The target is USG-1 protein homolog (usg) from Azotobacter vinelandii.

Target sequence: MSPAIDIAIVGATGTVGAAIVEILEERDFPVGQLHLLASPASAGKSVSFKGRNLRVKSIEAFDFAQVRLVFFAAGQAVTRQYASQARAAGCMLVDLSGALPLQQAPRVVAEVNPQVLEKLEAPCQVTSPASQVVALALALAPLRPLVRWRHLGVTACLPVSSLGREGVAELARQTTELLNGRPPKPRFFDRQIAFNLLGRVGDSDTAGHTGLERRLVEESRQVLDAPELKISVTCLMAPVFFGDSLSLAVQASQAIDPSAVRAALERAPGLELIEPDDCPTVIGDAVGQDVAYVGRVRTGVDDACELDLWIASDNVRKGSALNAVQLAELLIKQGR

Starting minibinder sequence: SEDQVWELFYYALRYWFIAFLKMRRGDKEGAIKKLERAKKIFEEIKRLNPDDPEIKELVKKIDELIEEVKRGDPNALEKVEELLTELFEILYELMES

Predicted starting complex, target first:
Amino acid sequence: MSPAIDIAIVGATGTVGAAIVEILEERDFPVGQLHLLASPASAGKSVSFKGRNLRVKSIEAFDFAQVRLVFFAAGQAVTRQYASQARAAGCMLVDLSGALPLQQAPRVVAEVNPQVLEKLEAPCQVTSPASQVVALALALAPLRPLVRWRHLGVTACLPVSSLGREGVAELARQTTELLNGRPPKPRFFDRQIAFNLLGRVGDSDTAGHTGLERRLVEESRQVLDAPELKISVTCLMAPVFFGDSLSLAVQASQAIDPSAVRAALERAPGLELIEPDDCPTVIGDAVGQDVAYVGRVRTGVDDACELDLWIASDNVRKGSALNAVQLAELLIKQGR
Amino acid sequence: SEDQVWELFYYALRYWFIAFLKMRRGDKEGAIKKLERAKKIFEEIKRLNPDDPEIKELVKKIDELIEEVKRGDPNALEKVEELLTELFEILYELMES
């Protein structure tokens, strides 16, 4: 039994921060005092926790010496601004933004590489990786013993909620405008997202890659313990409210046995394998669930060394808030 | 303020959406948990708008529907879906103002 610990959640008014509060309650995490932090503009709001209303406080006035554990569930700038204060106060940090360097705050998926937590020096810093990395790692980690991998191709179809509540609101507005015969006026996106696909999420660098695409490459290598794996990533914005959908193509040096792959996926923690004649969807399966869903497992059309599969996952819950809480559970179980 | 109501409404809508999906999947207990989360948020919206008759009626409808789900009313799924549709329409209206 773990003693209660005092916790701060930075970004508590965002979608992921709210999900962390919910999951802490659902899993009966040993919460002592719970401090909900946000920008001054968001301060004063109320959030329910275990039948009590907690008031959101401004992060600017907060003394991190009051807590032992901090979740950073806001943007990268906020993590960069406050993480050093929290570490200097002796806090364990679970960052969800990805702002901390990979070697300082390693990326961990609870079901995939939890042993990384055992090697961290106190006060521990860990990152819950991008939600798409959580999803792909759950599916791919069980397959690592089966074949030697040469290349991983990823197409990640991101929901508008990956850009926050404004993305959700704009998809809703544009959809309604179009169905009512009105011209959509993009405000959050630079063009129409309703009934469309945007083949790039964020700005490209000089080599043509976005920061998110580079993040997925780097984080996937670390989580899979595959530093030499070559990875190609395209992130697109889909006109979907919630849930990540991923197409994965694995190229191996040997022929792949699909029956062995399905057997490994059936036993994989944090993952559910869909029936062979079906395909997982974010609506039908993944949103609101604690596992990622995998299906469409098959070898390549002309290449027995290629494996193709599809993943649906909740980008807010399993892909973000739930993994972060699971990392915190593992840290306190280790006496950290 | 209008921004506060919009943000609260967004979170309540998300929980209601998840509850609807859980009901379609046959997860009644999971759905009730999400509906209760949404209810707490709608109560906060009501507290911030105590004289708004449309918000009062919405909260009343939500309370009645949660009890119908708990009782296993055979029409509960359809009613949860109908309310979800209304919530998306309200979100649209809030964005327009």

All structures and binding effects described here are computed predictions rather than measurements.

## Trial 1: Y15I, F20M and I41F

Together, Y15I, F20M and I41F are predicted to be neutral, so the starting design remains the current lead. On binder helix 1, isoleucine gives up the hydrogen bond and packing between Y15 and target E22, suggesting that these are dispensable or compensated. Positions 20 and 41, on helices 1 and 2, have no lasting target contact before or after.

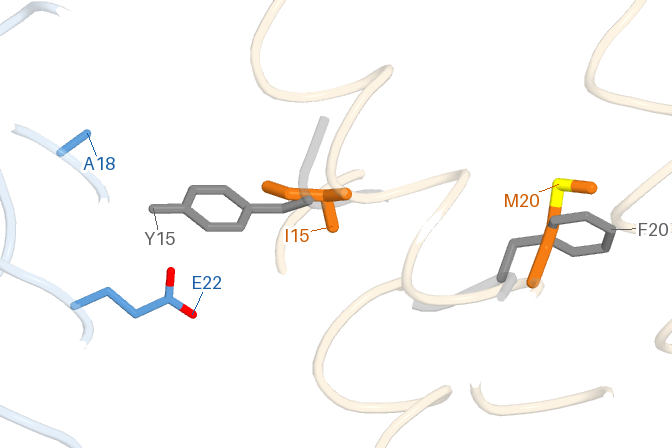
Y15I and F20M, with old side chains in gray, new ones in orange, and target A18 and E22 in blue. These views use one predicted model apiece and draw its polar contacts as dashes; the text counts only contacts that most of the models share.

## Trial 2: Y92W

With Y92W, predicted affinity falls, and the edit is dropped. On helix 4, Y92 lies against target T176, E177 and R182 and hydrogen-bonds to that arginine. Tryptophan is bulkier and lacks the hydroxyl, which may matter, but its placement is too uncertain to confirm an explanation.

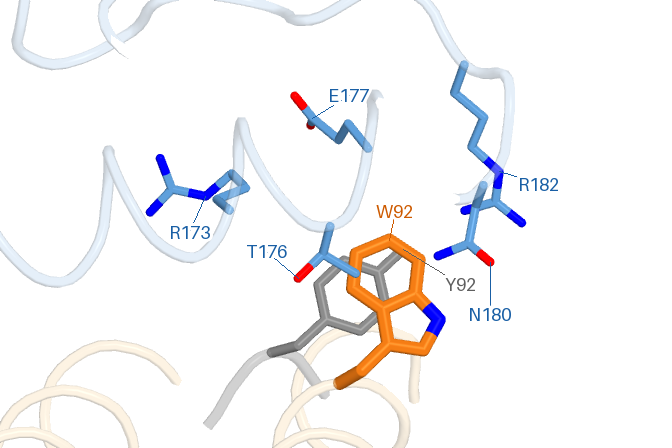
Y92W beside target R173, T176, E177, N180 and R182.

## Trial 3: L8Y

L8Y outperforms the current lead in silico and is carried forward. Neither side chain at this helix 1 position holds a target contact, so any effect seems indirect. Nearby, binder F9 gains packing against target V168 and A172, and binder L13 against target F241, while binder Y10 and Y11 lose hydrogen bonds.

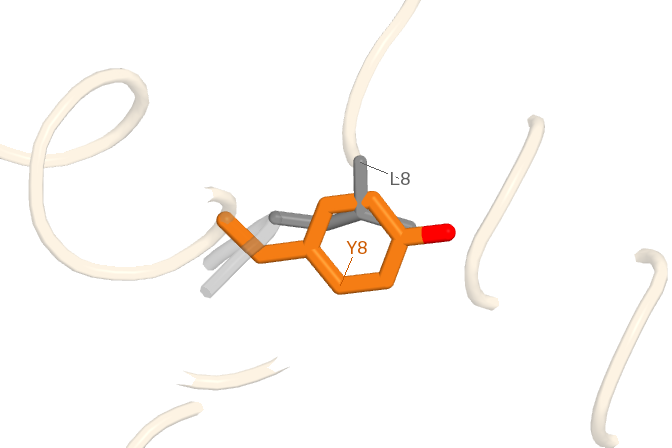
L8Y, with the old binder laid onto the new pose and no target residue near enough to draw.

## Trial 4: L91F

L91F leaves predicted affinity about the same and is not kept. Neither residue engages the target steadily. Its helix 4 neighbors Y92 and M95 pick up contacts with target N180 and T176, respectively, without evident benefit.

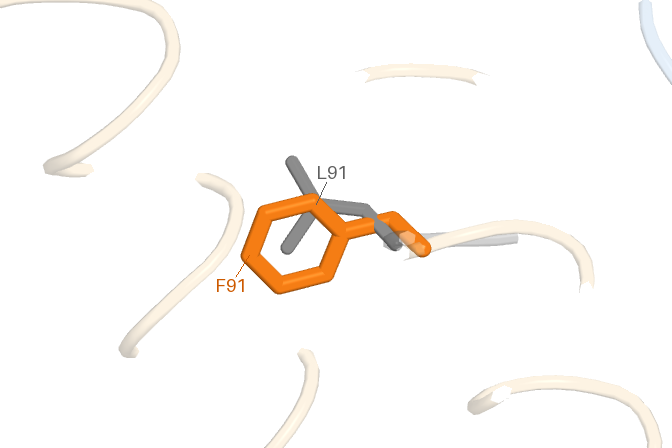
L91F, with no target residue close enough to show.

## Trial 5: W6Y

Predicted affinity rises with W6Y, which joins the current lead. On helix 1, tryptophan rests against target A169, whereas tyrosine lies against target R165. The pose shifts: binder Y8 and Y11 gain hydrogen bonds to the backbone of target S46 and T13, while the packing gained in trial 3 disappears. The smaller ring may help by letting the helix settle differently.

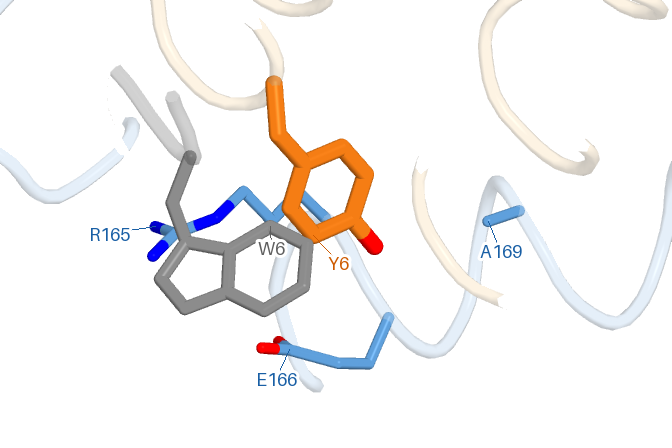
W6Y near target R165, E166 and A169, with the old binder superimposed on the new pose.

## Trial 6: Y6M and K22L

The pair Y6M and K22L is predicted to be harmless, but the current lead stands. Methionine only grazes target R165, where tyrosine packs more fully. Farther along helix 1, leucine cannot replace the hydrogen bond from K22 to the backbone of target G288 and merely brushes target Q289. New packing, including binder F17 against target F241, may offset these losses.

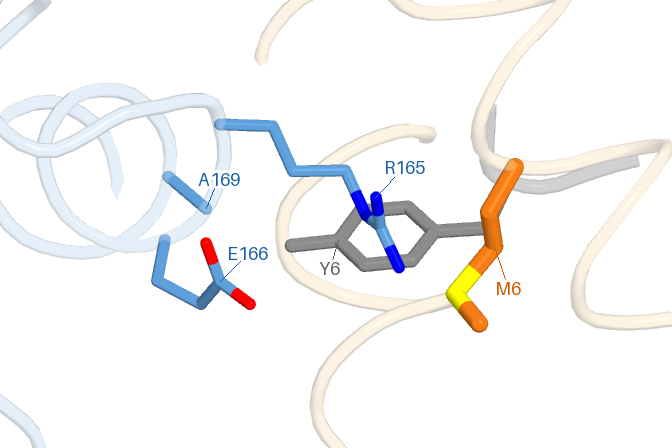
Y6M beside target R165, E166 and A169.

## Trial 7: Y6W, Y15I and F20M

Combining Y6W, Y15I and F20M probably lowers predicted affinity, and none is retained. Tryptophan keeps contact with target R165, isoleucine loses the hydrogen bond to target E22, and position 20 stays unengaged. Binder Y11 and K22 also lose their bonds to the target backbone. Undoing W6Y is a plausible cause, although this trial does not separate the edits.

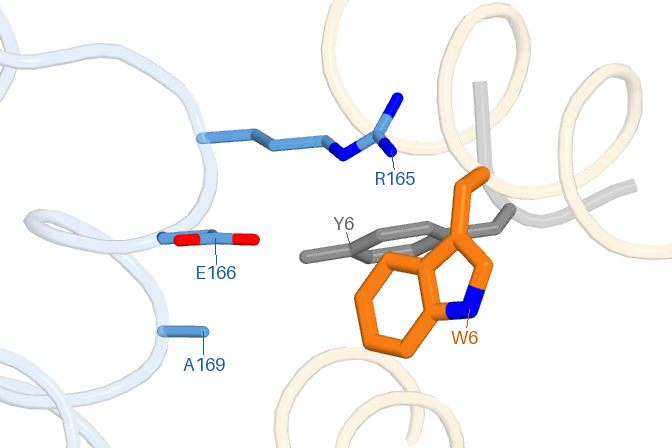
Y6W beside target R165, E166 and A169.

## Trial 8: Y11M

Y11M is predicted to be neutral and is set aside. The helix 1 tyrosine meets target T13 and A18 and hydrogen-bonds to the backbone of the former, while methionine just skims both and target K45. Gains elsewhere, such as binder F17 meeting target F241, may compensate.

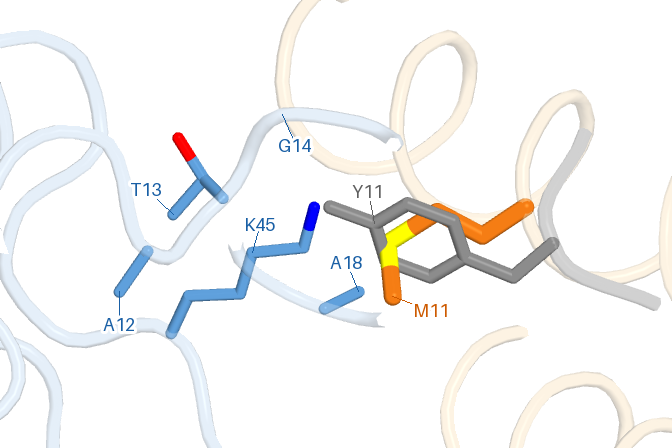
Y11M among target A12, T13, G14, A18 and K45.

## Trial 9: Y6M and L21R

Y6M with L21R is expected to enhance affinity, and both enter the current lead. On helix 1, L21 makes nonpolar contacts with target I283 and V287. Arginine instead runs along target D285, V287 and Q289 and hydrogen-bonds to the target's D285 backbone and Y293. A long chain tipped with hydrogen-bond donors plausibly suits this loop.

The pose also shifts, and position 6 trades target R165 for E166 and A169. The neutral result in trial 6 points toward arginine as the useful edit, but neither is tested alone.

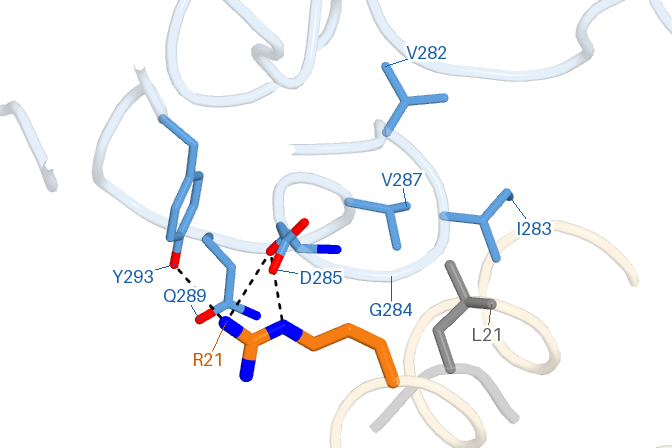
L21R with target I283, G284, D285, V287, Q289 and Y293.

## Trial 10: L13M

Predicted affinity holds steady with L13M, so leucine stays. From helix 1, it nestles against target F241 and F242, which methionine contacts only lightly. This aromatic patch appears to tolerate either nonpolar side chain.

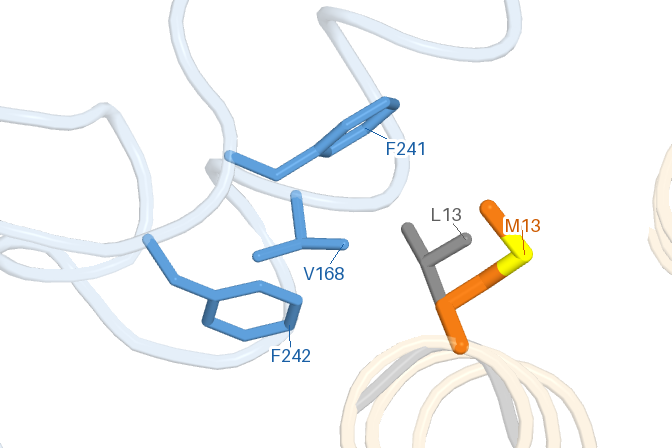
L13M near target V168, F241 and F242.

## Trial 11: V5L and M95E

The design carrying V5L and M95E underperforms in silico and is discarded. Position 5, on helix 1, has no persistent target contact either way. On helix 4, M95E exchanges packing against target A169 for a salt bridge with target R173, while binder F9 and R21 lose some packing. The charge pair may not repay the lost nonpolar contact, though V5L could also contribute.

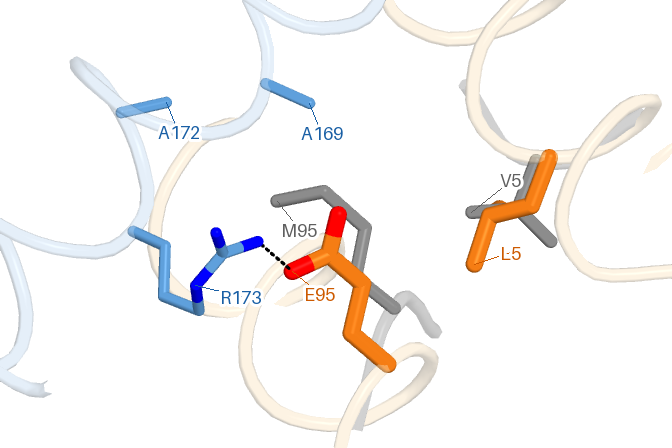
M95E and V5L, shown with target A169, A172 and R173.

## Trial 12: E7M

E7M is predicted to be strongly deleterious, leaving the current lead unchanged. On helix 1, glutamate lies against target R165, which methionine scarcely reaches. Negative charge near target R165 and K45 may be important, although E7 forms no salt bridge in this lead. Binder D3 gains salt bridges to both without rescuing the design, so the contacts do not fully explain the size of the drop.

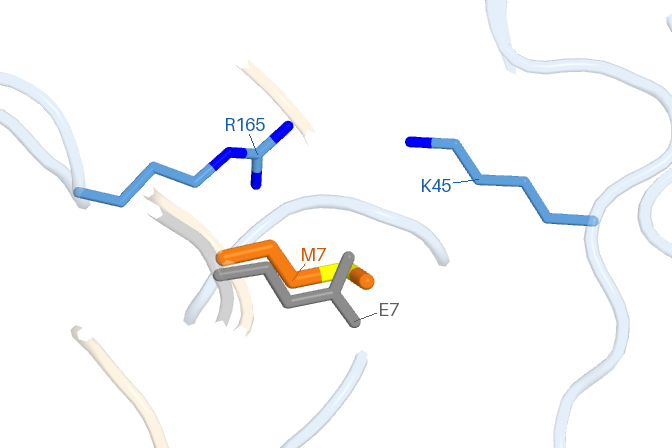
E7M near target K45 and R165.

## Trial 13: T85Y

T85Y performs about as well as the current lead in silico and is not adopted. Neither threonine nor tyrosine at this helix 4 position maintains a target contact. Binder Y92 and M95 add packing against target R182 and R173, respectively, to little apparent effect.

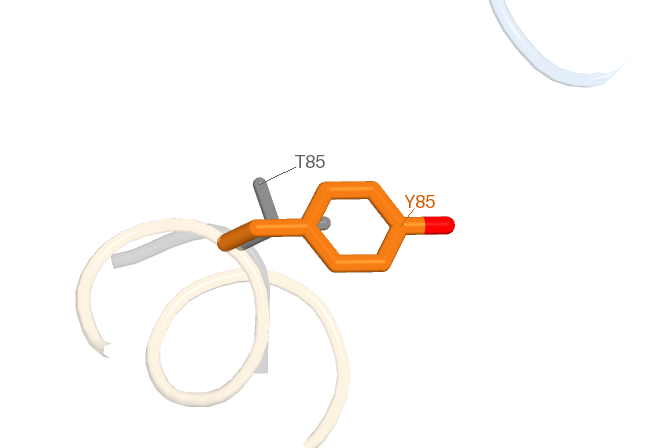
T85Y, with no target residue within drawing range.

## Trial 14: R25Q, T85W and L91F

R25Q, T85W and L91F are jointly predicted to be beneficial, and all are kept. On helix 1, R25Q surrenders a salt bridge with target D285 for a glancing contact with target G284. On helix 4, tryptophan reaches target T176 and L179, which neither threonine nor tyrosine engages, while position 91 still lacks a target partner. Binder R21 also moves its backbone hydrogen bond from target D285 to V287.

The large indole ring covering new surface is a plausible source of the gain, especially as L91F alone is neutral on an earlier lead, but no variant isolates T85W.

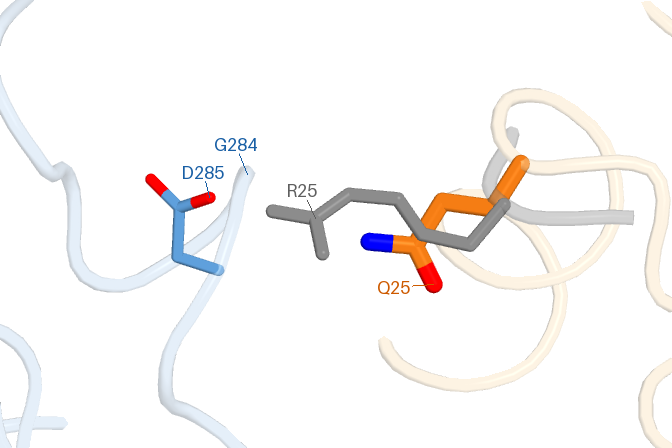
R25Q beside target G284 and D285.

## The resulting design

The best design overall carries W6M, L8Y, L21R, R25Q, T85W and L91F relative to the start, which it far outperforms in silico. Its interface is modelled with confidence.

Final sequence: SEDQVMEYFYYALRYWFIAFRKMRQGDKEGAIKKLERAKKIFEEIKRLNPDDPEIKELVKKIDELIEEVKRGDPNALEKVEELLWELFEIFYELMES

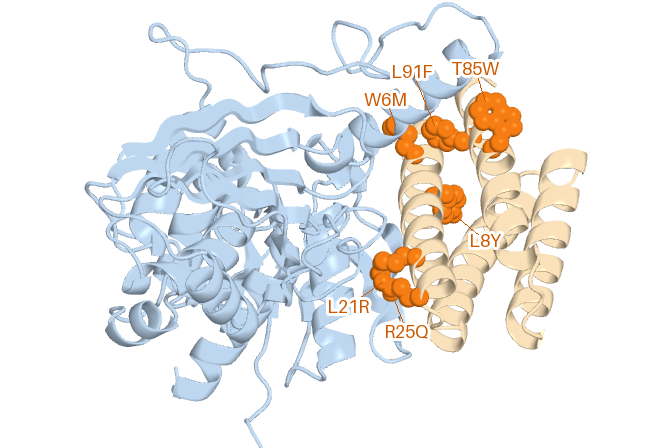
The final complex, with the target in pale blue, the binder in pale orange, and side chains that differ from the start as orange spheres.

## What this target wants

The predictions favor an interface carried by binder helices 1 and 4. Early in helix 1, acidic D3 and E7 face target K45 and R165. Tyrosine beats tryptophan at position 6, and methionine works there alongside R21. Aromatic and aliphatic side chains at 9, 10, 13, 17 and 18 cover target V168, F241, F242, I283 and V287. Around them, binder R14 pairs with target D314, binder R21 hydrogen-bonds to the target's loop backbone, and K34 and R37 on helix 2 pair with target E22.

On helix 4, the favored design places tryptophan at 85 against target T176 and L179, phenylalanine at 88 against target F241, tyrosine at 92 bonded to target R182, and methionine at 95 against target R173. Tyrosine at 8 is also favored, despite lacking a direct contact in the final complex.

The predictions argue most strongly against replacing E7 with methionine. They also discourage tryptophan at 6 or 92, and glutamate at 95, at least when combined with V5L.